Predicted effects of side-chain changes in an 88-residue minibinder against SpoVG

The binder covers a surface of SpoVG, a septation regulator from Bacillota, where exposed strand edges and loops meet part of a helix. The surface is mixed: small and greasy patches lie beside a lysine, an arginine, an aspartate and open backbone groups. Each outcome below, like each structure, is a model's computed reading of the interface and not a laboratory measurement; whether any of these designs really binds is unknown.

Target, SpoVG: MDISVRIRKITREGAVKAIASVTIDEMFVIHDIKVIAGKTGDFVAMPSKKVPNGSYLDIVHPIHQEFRDIIFKAVMEEYEKAAGSSKTPVAM
Binder, starting design: GELDEEEFNEIVIDVVKKYFKKNGKPSEEVLDDLAQYVEEGISVNSILYYYLGTVGPDMSYEKMYEKVQKLIEAIEEEYEKRLKEKNQ

A model of the two together, with the target as the first chain:
């Protein structure tokens, strides 16, 4: 299983630090995965939709811990590369 | 009727804080970010997995999933309760 990650946006405002896309086996892409700031460490939020009663609930999620850990590790590795650059590597 | 977004966010915050404060973990300092997460529209599922990971690092993902589903159910129950109170 091949996981590739593209950081779409890095933000310094609020709890959201980045927005990413995850491609699985060059065949399936998940957009709007978020890196979230937490006091015990950053975490990754799955894409979500606002239900009629106001909550944002996941529309897609890993079923097994192993796949959850694979996504988390891949997203954080790519985020750290992008955030560690003193210049935006793909901009200007 | 229905409750507005601010009323619903308050329910999420109240239910989730009550649950984790009873556990004594995570600390109130860590829980202080909950309101920001909810107000920014971050997935309730993802917020709960994050906090559950801080309470019991040995908790299996299957157990976390069960607790997340139960907490979402508790949020829904509290929503219906407050909606009834508003309509009476």
């Amino acid at each position: 299983m091949d996981i590739s990650v593209r950081i779409r946006k890095i933000t310094r405002e609020g709890a959201v630090k980045a927005i990413a896309s995850v491609t699985i086996d060059e065949m399936f892409v998940i957009h709007d995965i978020k890196v979230i700031a937490g006091k015990t460490g950053d975490f990754v939020a799955m894409p979500s939709k606002k239900v009629p009663n106001g909550s944002y609930l996941d529309i897609v999620h890993p079923i097994h811990q192993e796949f959850r850990d694979i996504i988390f590790k891949a997203v954080m590795e790519e985020y750290e590369k992008a955030a560690g650059s003193s210049k935006t590597p793909v901009a200007m | 009727g229905e409750l507005d977004e601010e009323e619903f966010n308050e329910i999420v915050i109240d239910v989730v804080k009550k649950y984790f404060k009873k556990n004594g973990k995570p600390s109130e300092e860590v829980l202080d970010d909950l309101a920001q997460y909810v107000e920014e529209g971050i997935s309730v599922n993802s917020i709960l997995y994050y906090y559950l990971g801080t309470v019991g690092p040995d908790m299996s993902y299957e157990k976390m999933y069960e607790k997340v589903q139960k907490l979402i159910e508790a949020i829904e129950e509290e929503y219906e309760k407050r909606l009834k109170e508003k309509n009476q």

In the starting model, binder helix 2 runs past target residues A15, I36 and K39. The loop at S43 and the start of helix 3 meet target Y56, L57 and D58, and helix 4 reaches target residues P62 to R68. Each mutant is built on the working design, the best found up to that point.

1. According to the prediction, the Y37F mutant binds the target worse than the working design, which stays unchanged. Y37 sits on helix 2, packed on target A15, I36 and F43, with its side chain hydrogen-bonded to the backbone of A37. F37 keeps the packing but has no hydroxyl, so that bond goes. Nearby, binder D33 trades its salt bridge with target K39 for a hydrogen bond to the K39 backbone. The lost polar contact may contribute, but the shifts around K39 leave the cause open.

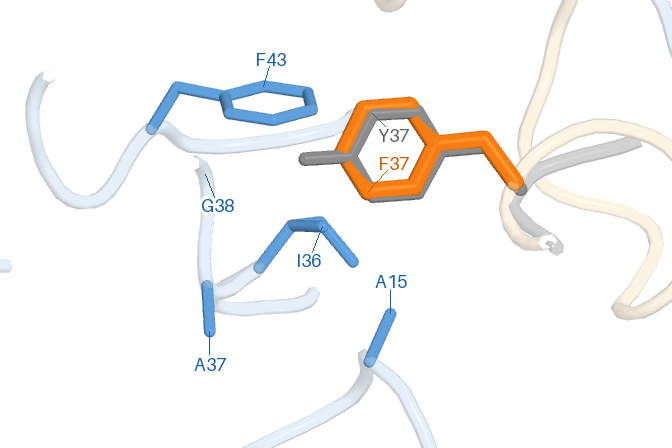
Close-up of Y37F with target residues A15, I36, A37, G38 and F43; the old side chain is gray, the new one orange and the target blue. Only one of the repeated predictions is pictured each time, with dashes for its possible hydrogen bonds; a bond that most other predictions lack is treated as absent in the text.

2. A quick pass on S46L suggests that the change hurts predicted binding badly, and the working design stands. S46, on helix 3, packs on target A45 and hydrogen-bonds to the backbone of M46. With leucine, the model no longer places this residue with confidence. Leucine is bulkier and cannot make the side-chain hydrogen bond, which probably suits this partly polar spot poorly.

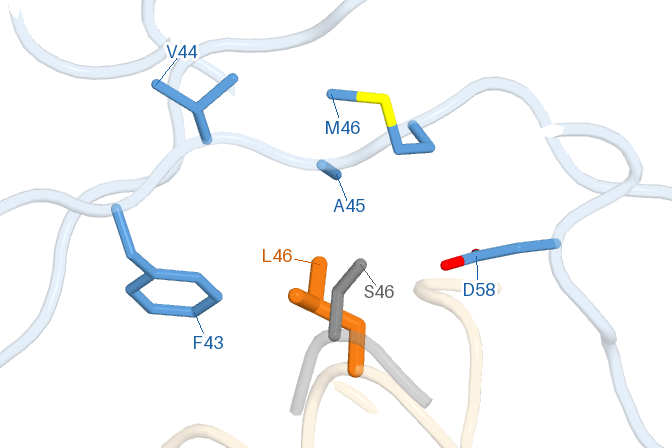
Close-up of S46L with target residues F43, V44, A45, M46 and D58.

3. In simulations of the complex, the Y50N mutant is predicted to bind far less favorably than the working design, which is kept. Y50, on helix 3, packs on target G38 and F43 and hydrogen-bonds to T40 and to the backbone of K39 and T40. N50 retains only the packing on F43. Asparagine is polar but much smaller and not aromatic, so it likely cannot replace tyrosine's combination of packing and hydrogen bonding.

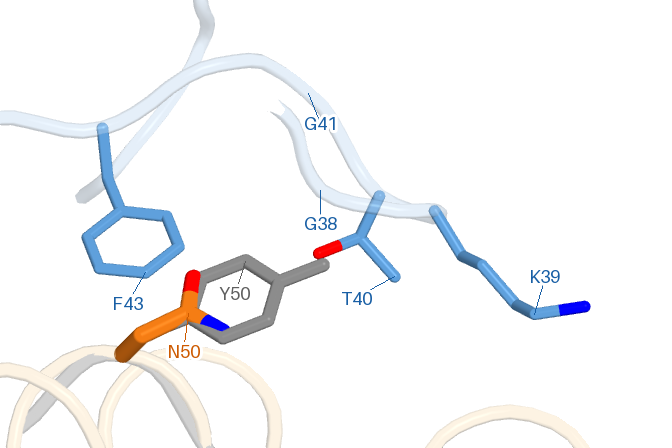
Close-up of Y50N with target residues G38, K39, T40, G41 and F43.

4. According to the prediction, the mutant combining E29A, G41F and V44Y binds the target far worse than the working design, and none of its changes is carried forward. Binder E29 packs on target K39 and bonds to it through its own backbone; binder G41 lies near target S48 and Y56 with little contact; V44 packs on L57 and pairs backbone to backbone with Y56. None of the three replacements is placed confidently. Two of them add large aromatic rings close to the same strand, which may crowd it, but the changes cannot be judged separately.

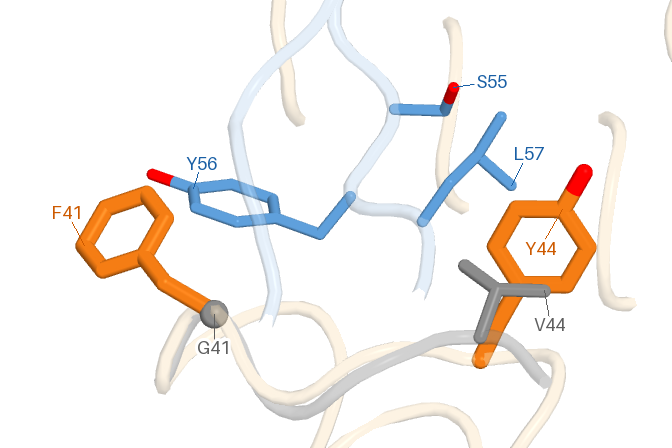
Close-up of V44Y and G41F with target residues S55, Y56 and L57.

5. A quick pass on S43A suggests that the change hurts predicted binding, so the working design remains. S43, in the loop before helix 3, hydrogen-bonds to target D58. Alanine cannot, and it stays only at the fringe of M46, S48, Y56, L57 and D58. Binder S46 picks up a bond to D58, while V44 loses its packing on L57. The missing hydroxyl is a likely reason for the decline.

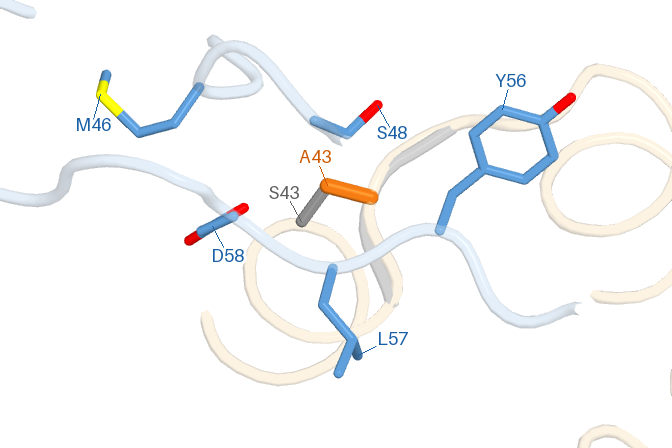
Close-up of S43A with target residues M46, S48, Y56, L57 and D58.

6. In simulations of the complex, the mutant combining E5D, D33E and Y37H is predicted to bind far less favorably than the working design, which is retained. D5 keeps the salt bridge with target K50 but loses the packing. E33 gives up its salt bridge with K39, yet packs on G38 and K39 and hydrogen-bonds to the K39 backbone. H37 still bonds to the A37 backbone but no longer packs on A15. Contacts from binder F8, E29 and V30 also disappear. Histidine's smaller, more polar ring may fill the greasy patch less well, though the three changes are not separated.

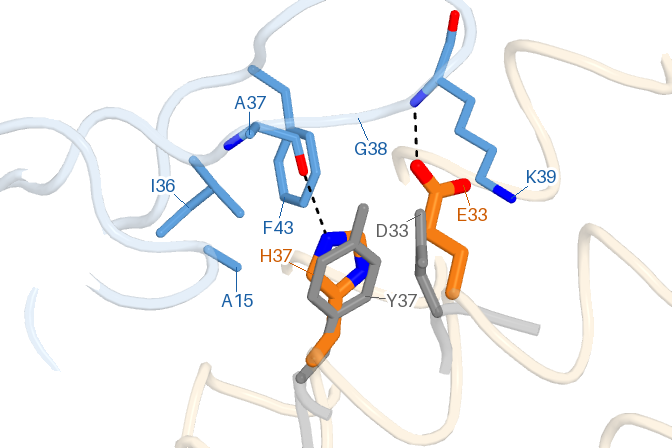
Close-up of Y37H and D33E with target residues A15, I36, A37, G38, K39 and F43.

7. According to the prediction, the Y51L mutant binds the target better than the working design, and it becomes the new working design. Position 51 is on helix 3 and has no steady target contact with either side chain. Elsewhere, E29 loses its backbone hydrogen bond to target K39 and V30 its packing on T40. The interface contacts therefore do not explain the gain.

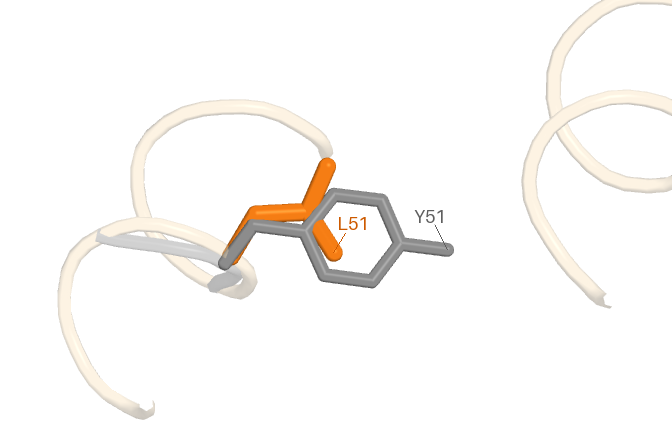
Close-up of Y51L; no target residue is close enough to be drawn.

8. A quick pass on the combined S43A, Y49E and Y79Q mutant suggests that it hurts predicted binding, so the working design, with L51, is kept. A43 loses the hydrogen bond to target D58 but still packs on it. E49, on helix 3, forms a salt bridge with target R68 while sitting close to the like-charged D58. Q79, on helix 4, gives up tyrosine's hydrogen bond to N53 and most of its packing there. The lost contacts at 43 and 79 plausibly outweigh the new salt bridge, but the shares are unknown.

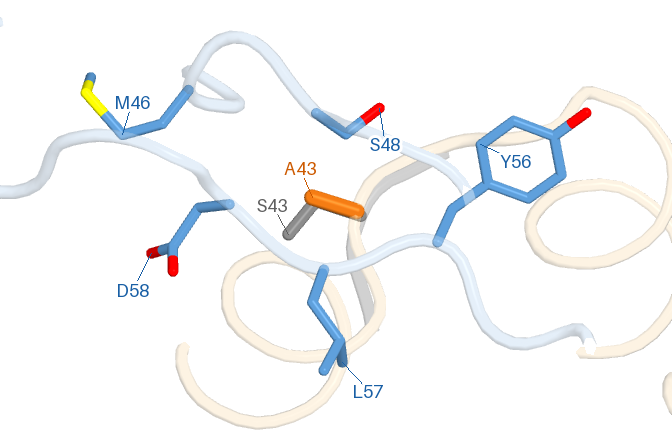
Close-up of S43A with target residues M46, S48, Y56, L57 and D58.

9. In simulations of the complex, the Y37F mutant, now built alongside L51, is predicted to bind more favorably than the working design and replaces it. F37 again loses the hydrogen bond to the target A37 backbone, but here it packs on A37 as well as A15, I36 and F43. Binder D32 gains a salt bridge with K39, while D33 exchanges its own for packing on G38 and a bond to the K39 backbone. S46 and T54 each lose a contact. The same change fared worse in the starting design, so its value appears to depend on the surrounding residues.

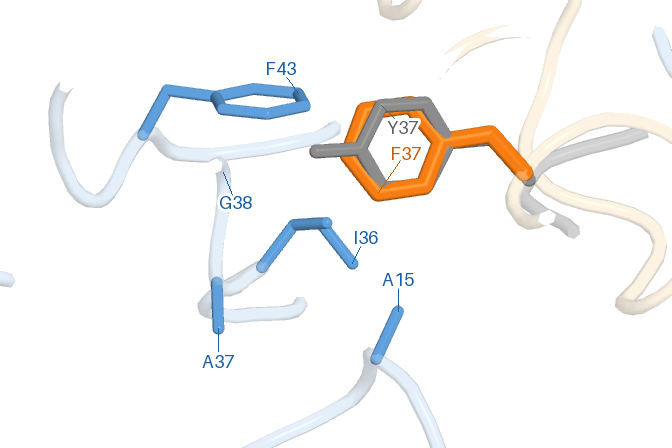
Close-up of Y37F with target residues A15, I36, A37, G38 and F43.

10. According to the prediction, the D33E mutant binds the target worse than the working design, which stays. Both acids, on helix 2, pack on target G38 and K39 and hydrogen-bond to the K39 backbone. The differences lie nearby: D32 loses its salt bridge with K39, F37 its packing on A37, and S43 its packing on Y56, while T54 gains packing on T40. Glutamate's extra length may disturb these neighbors.

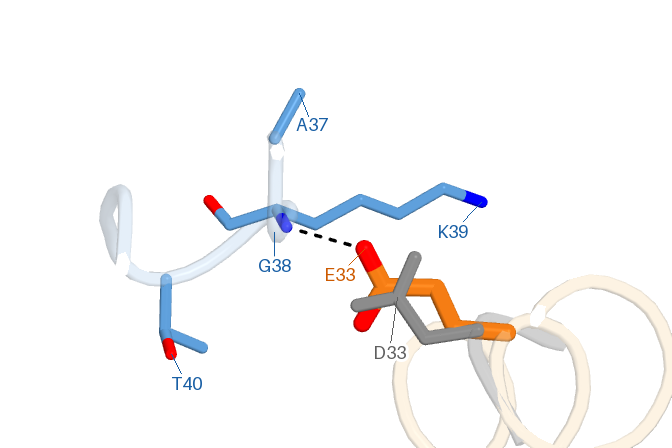
Close-up of D33E with target residues A37, G38, K39 and T40.

11. A quick pass on D58S, a change to the binder's own D58, suggests that it is neutral for predicted binding; the working design is kept. This loop residue has no steady target contact before or after. Binder T54 gains packing on target T40, with no visible benefit. Removing a charge that touches nothing would be expected to matter little.

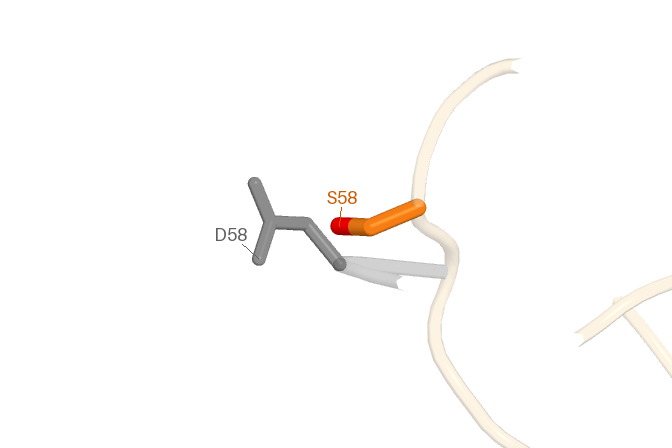
Close-up of D58S; no target residue is close enough to be drawn.

12. In simulations of the complex, the Y65W mutant is predicted to bind far less favorably than the working design, which remains. Y65, on helix 4, packs on target H61, and so does W65. The only listed loss is a hydrogen bond from binder E62 to the backbone of target Q65. Tryptophan's greater bulk may be hard to accommodate, but the contacts explain little of so large a drop.

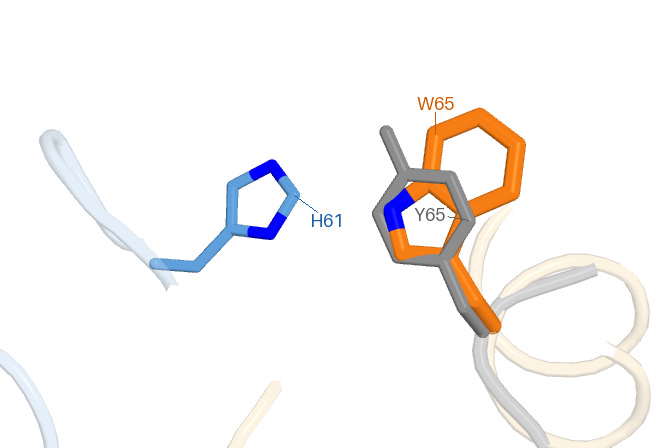
Close-up of Y65W with target residue H61.

13. According to the prediction, the mutant combining F8V, D33E and K70E binds the target better than the working design, and all three changes are carried forward. V8, on helix 1, packs on target N53, G54 and S55 just as phenylalanine did. E33 keeps the contacts of D33, and position 70 touches nothing steadily. Elsewhere, T54 hydrogen-bonds to and packs on T40, and E76 bonds to N53, while D32 loses its salt bridge with K39. D33E alone was unfavorable, so the gain probably needs one or both partners, but which is unresolved.

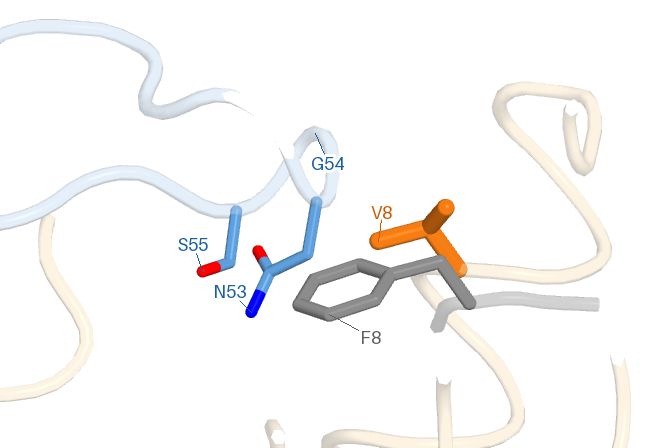
Close-up of F8V with target residues N53, G54 and S55.

14. A quick pass on the combined E33Y, F37Y and Y61S mutant suggests that it hurts predicted binding severely, and the working design stands. Y33 keeps packing on target K39 but loses G38 and the backbone bond. Y37 regains its bond to the A37 backbone. S61, on helix 4, exchanges tyrosine's packing across P62, I63, H64, Q65 and R68 for one hydrogen bond to the Q65 backbone. That loss of aromatic surface is a likely contributor, though not an isolated one.

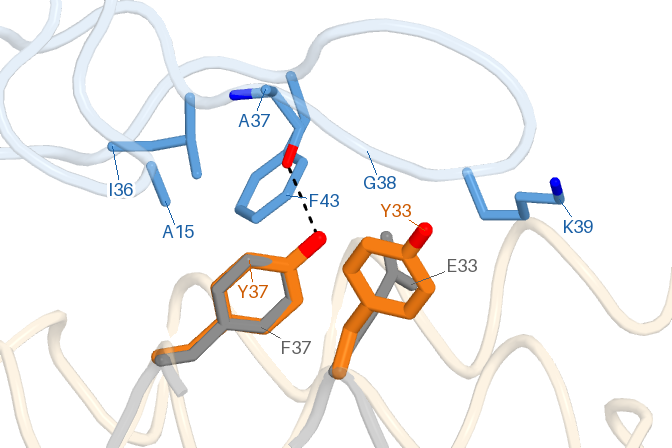
Close-up of F37Y and E33Y with target residues A15, I36, A37, G38, K39 and F43.

15. In simulations of the complex, the S43T mutant is predicted to bind far less favorably than the working design, which is retained. T43 keeps the hydrogen bond to target D58 and the packing on Y56 and L57, and adds S48. Farther away, T54 and E76 lose their bonds to T40 and N53. Since the hydroxyl is preserved, threonine's added bulk is the likelier problem.

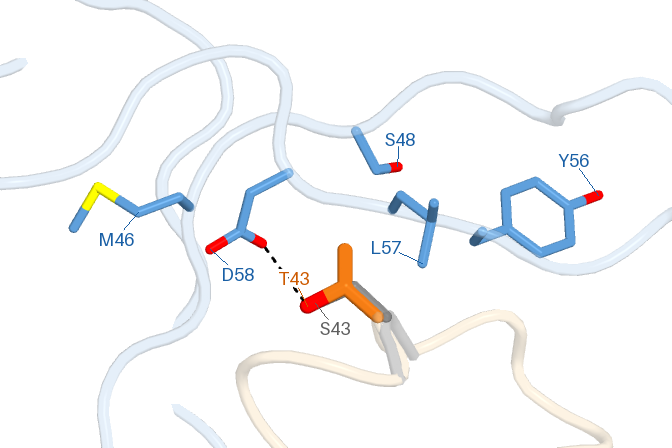
Close-up of S43T with target residues M46, S48, Y56, L57 and D58.

16. According to the prediction, the mutant combining N45T, V68I and I72L binds the target far worse than the working design, so none is adopted. T45, on helix 3, still packs on target D58 but loses asparagine's hydrogen bond to its backbone. L72 packs on L57 as isoleucine did, and position 68 has no steady contact. S43 and V44 both lose packing on L57. The missing bond at 45 may matter, but the changes are not separated.

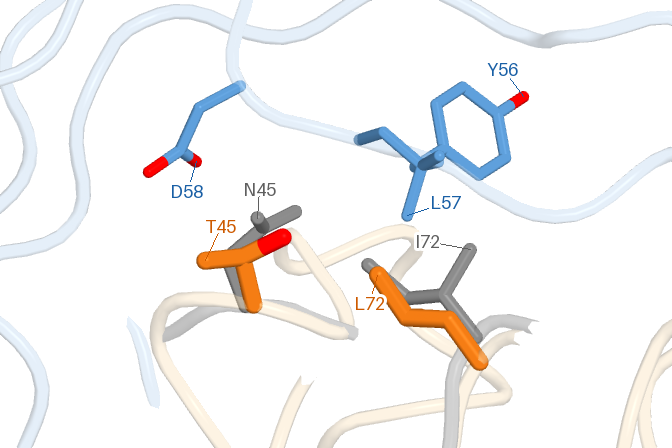
Close-up of N45T and I72L with target residues Y56, L57 and D58.

The overall best is the mutant from paragraph 13, which carries F8V, D33E, Y37F, Y51L and K70E and is predicted to bind far better than the starting design.

Final design: GELDEEEVNEIVIDVVKKYFKKNGKPSEEVLDELAQFVEEGISVNSILYYLLGTVGPDMSYEKMYEKVQELIEAIEEEYEKRLKEKNQ

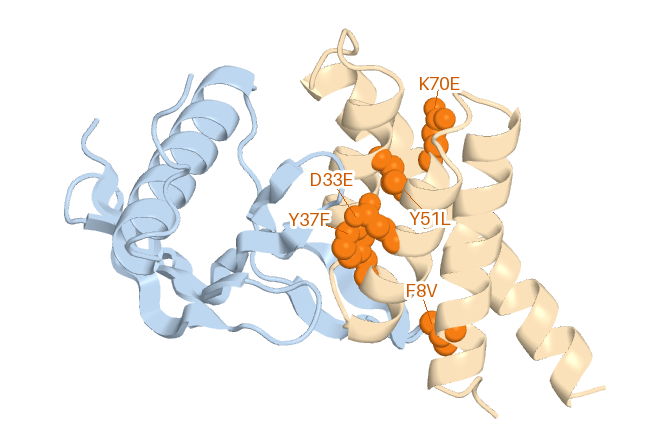
The whole final complex, with the target pale blue, the binder pale orange and the side chains that differ from the start shown as orange spheres.

Taken together, the predictions favor a binder that meets this SpoVG surface with closely matched side chains. Position 50 wants a tyrosine, which both packs and hydrogen-bonds around target G38 to F43. Position 43 wants serine: alanine loses the bond to D58, and threonine keeps it yet fares far worse. Position 46 favors a small polar residue over leucine. Tyrosine is preferred to tryptophan at 65, and probably to serine at 61, though that change was never tested alone. Asparagine at 45 and tyrosine at 79 look worth keeping on similarly shared evidence.

Near K39, an acid at 33 is favored, but the choice between aspartate and glutamate depends on the other changes. Position 37 favors an aromatic ring over the greasy patch, with phenylalanine preferred only once L51 is present. Valine at 8 is compatible with the best design, not proven better by itself. The predictions advise against adding bulk where the fit is close, giving up paired hydrogen bonds, or assuming that a change will behave the same in a new background. Y51L adds a last caution: a residue that never steadily touches the target can still shift the predicted outcome.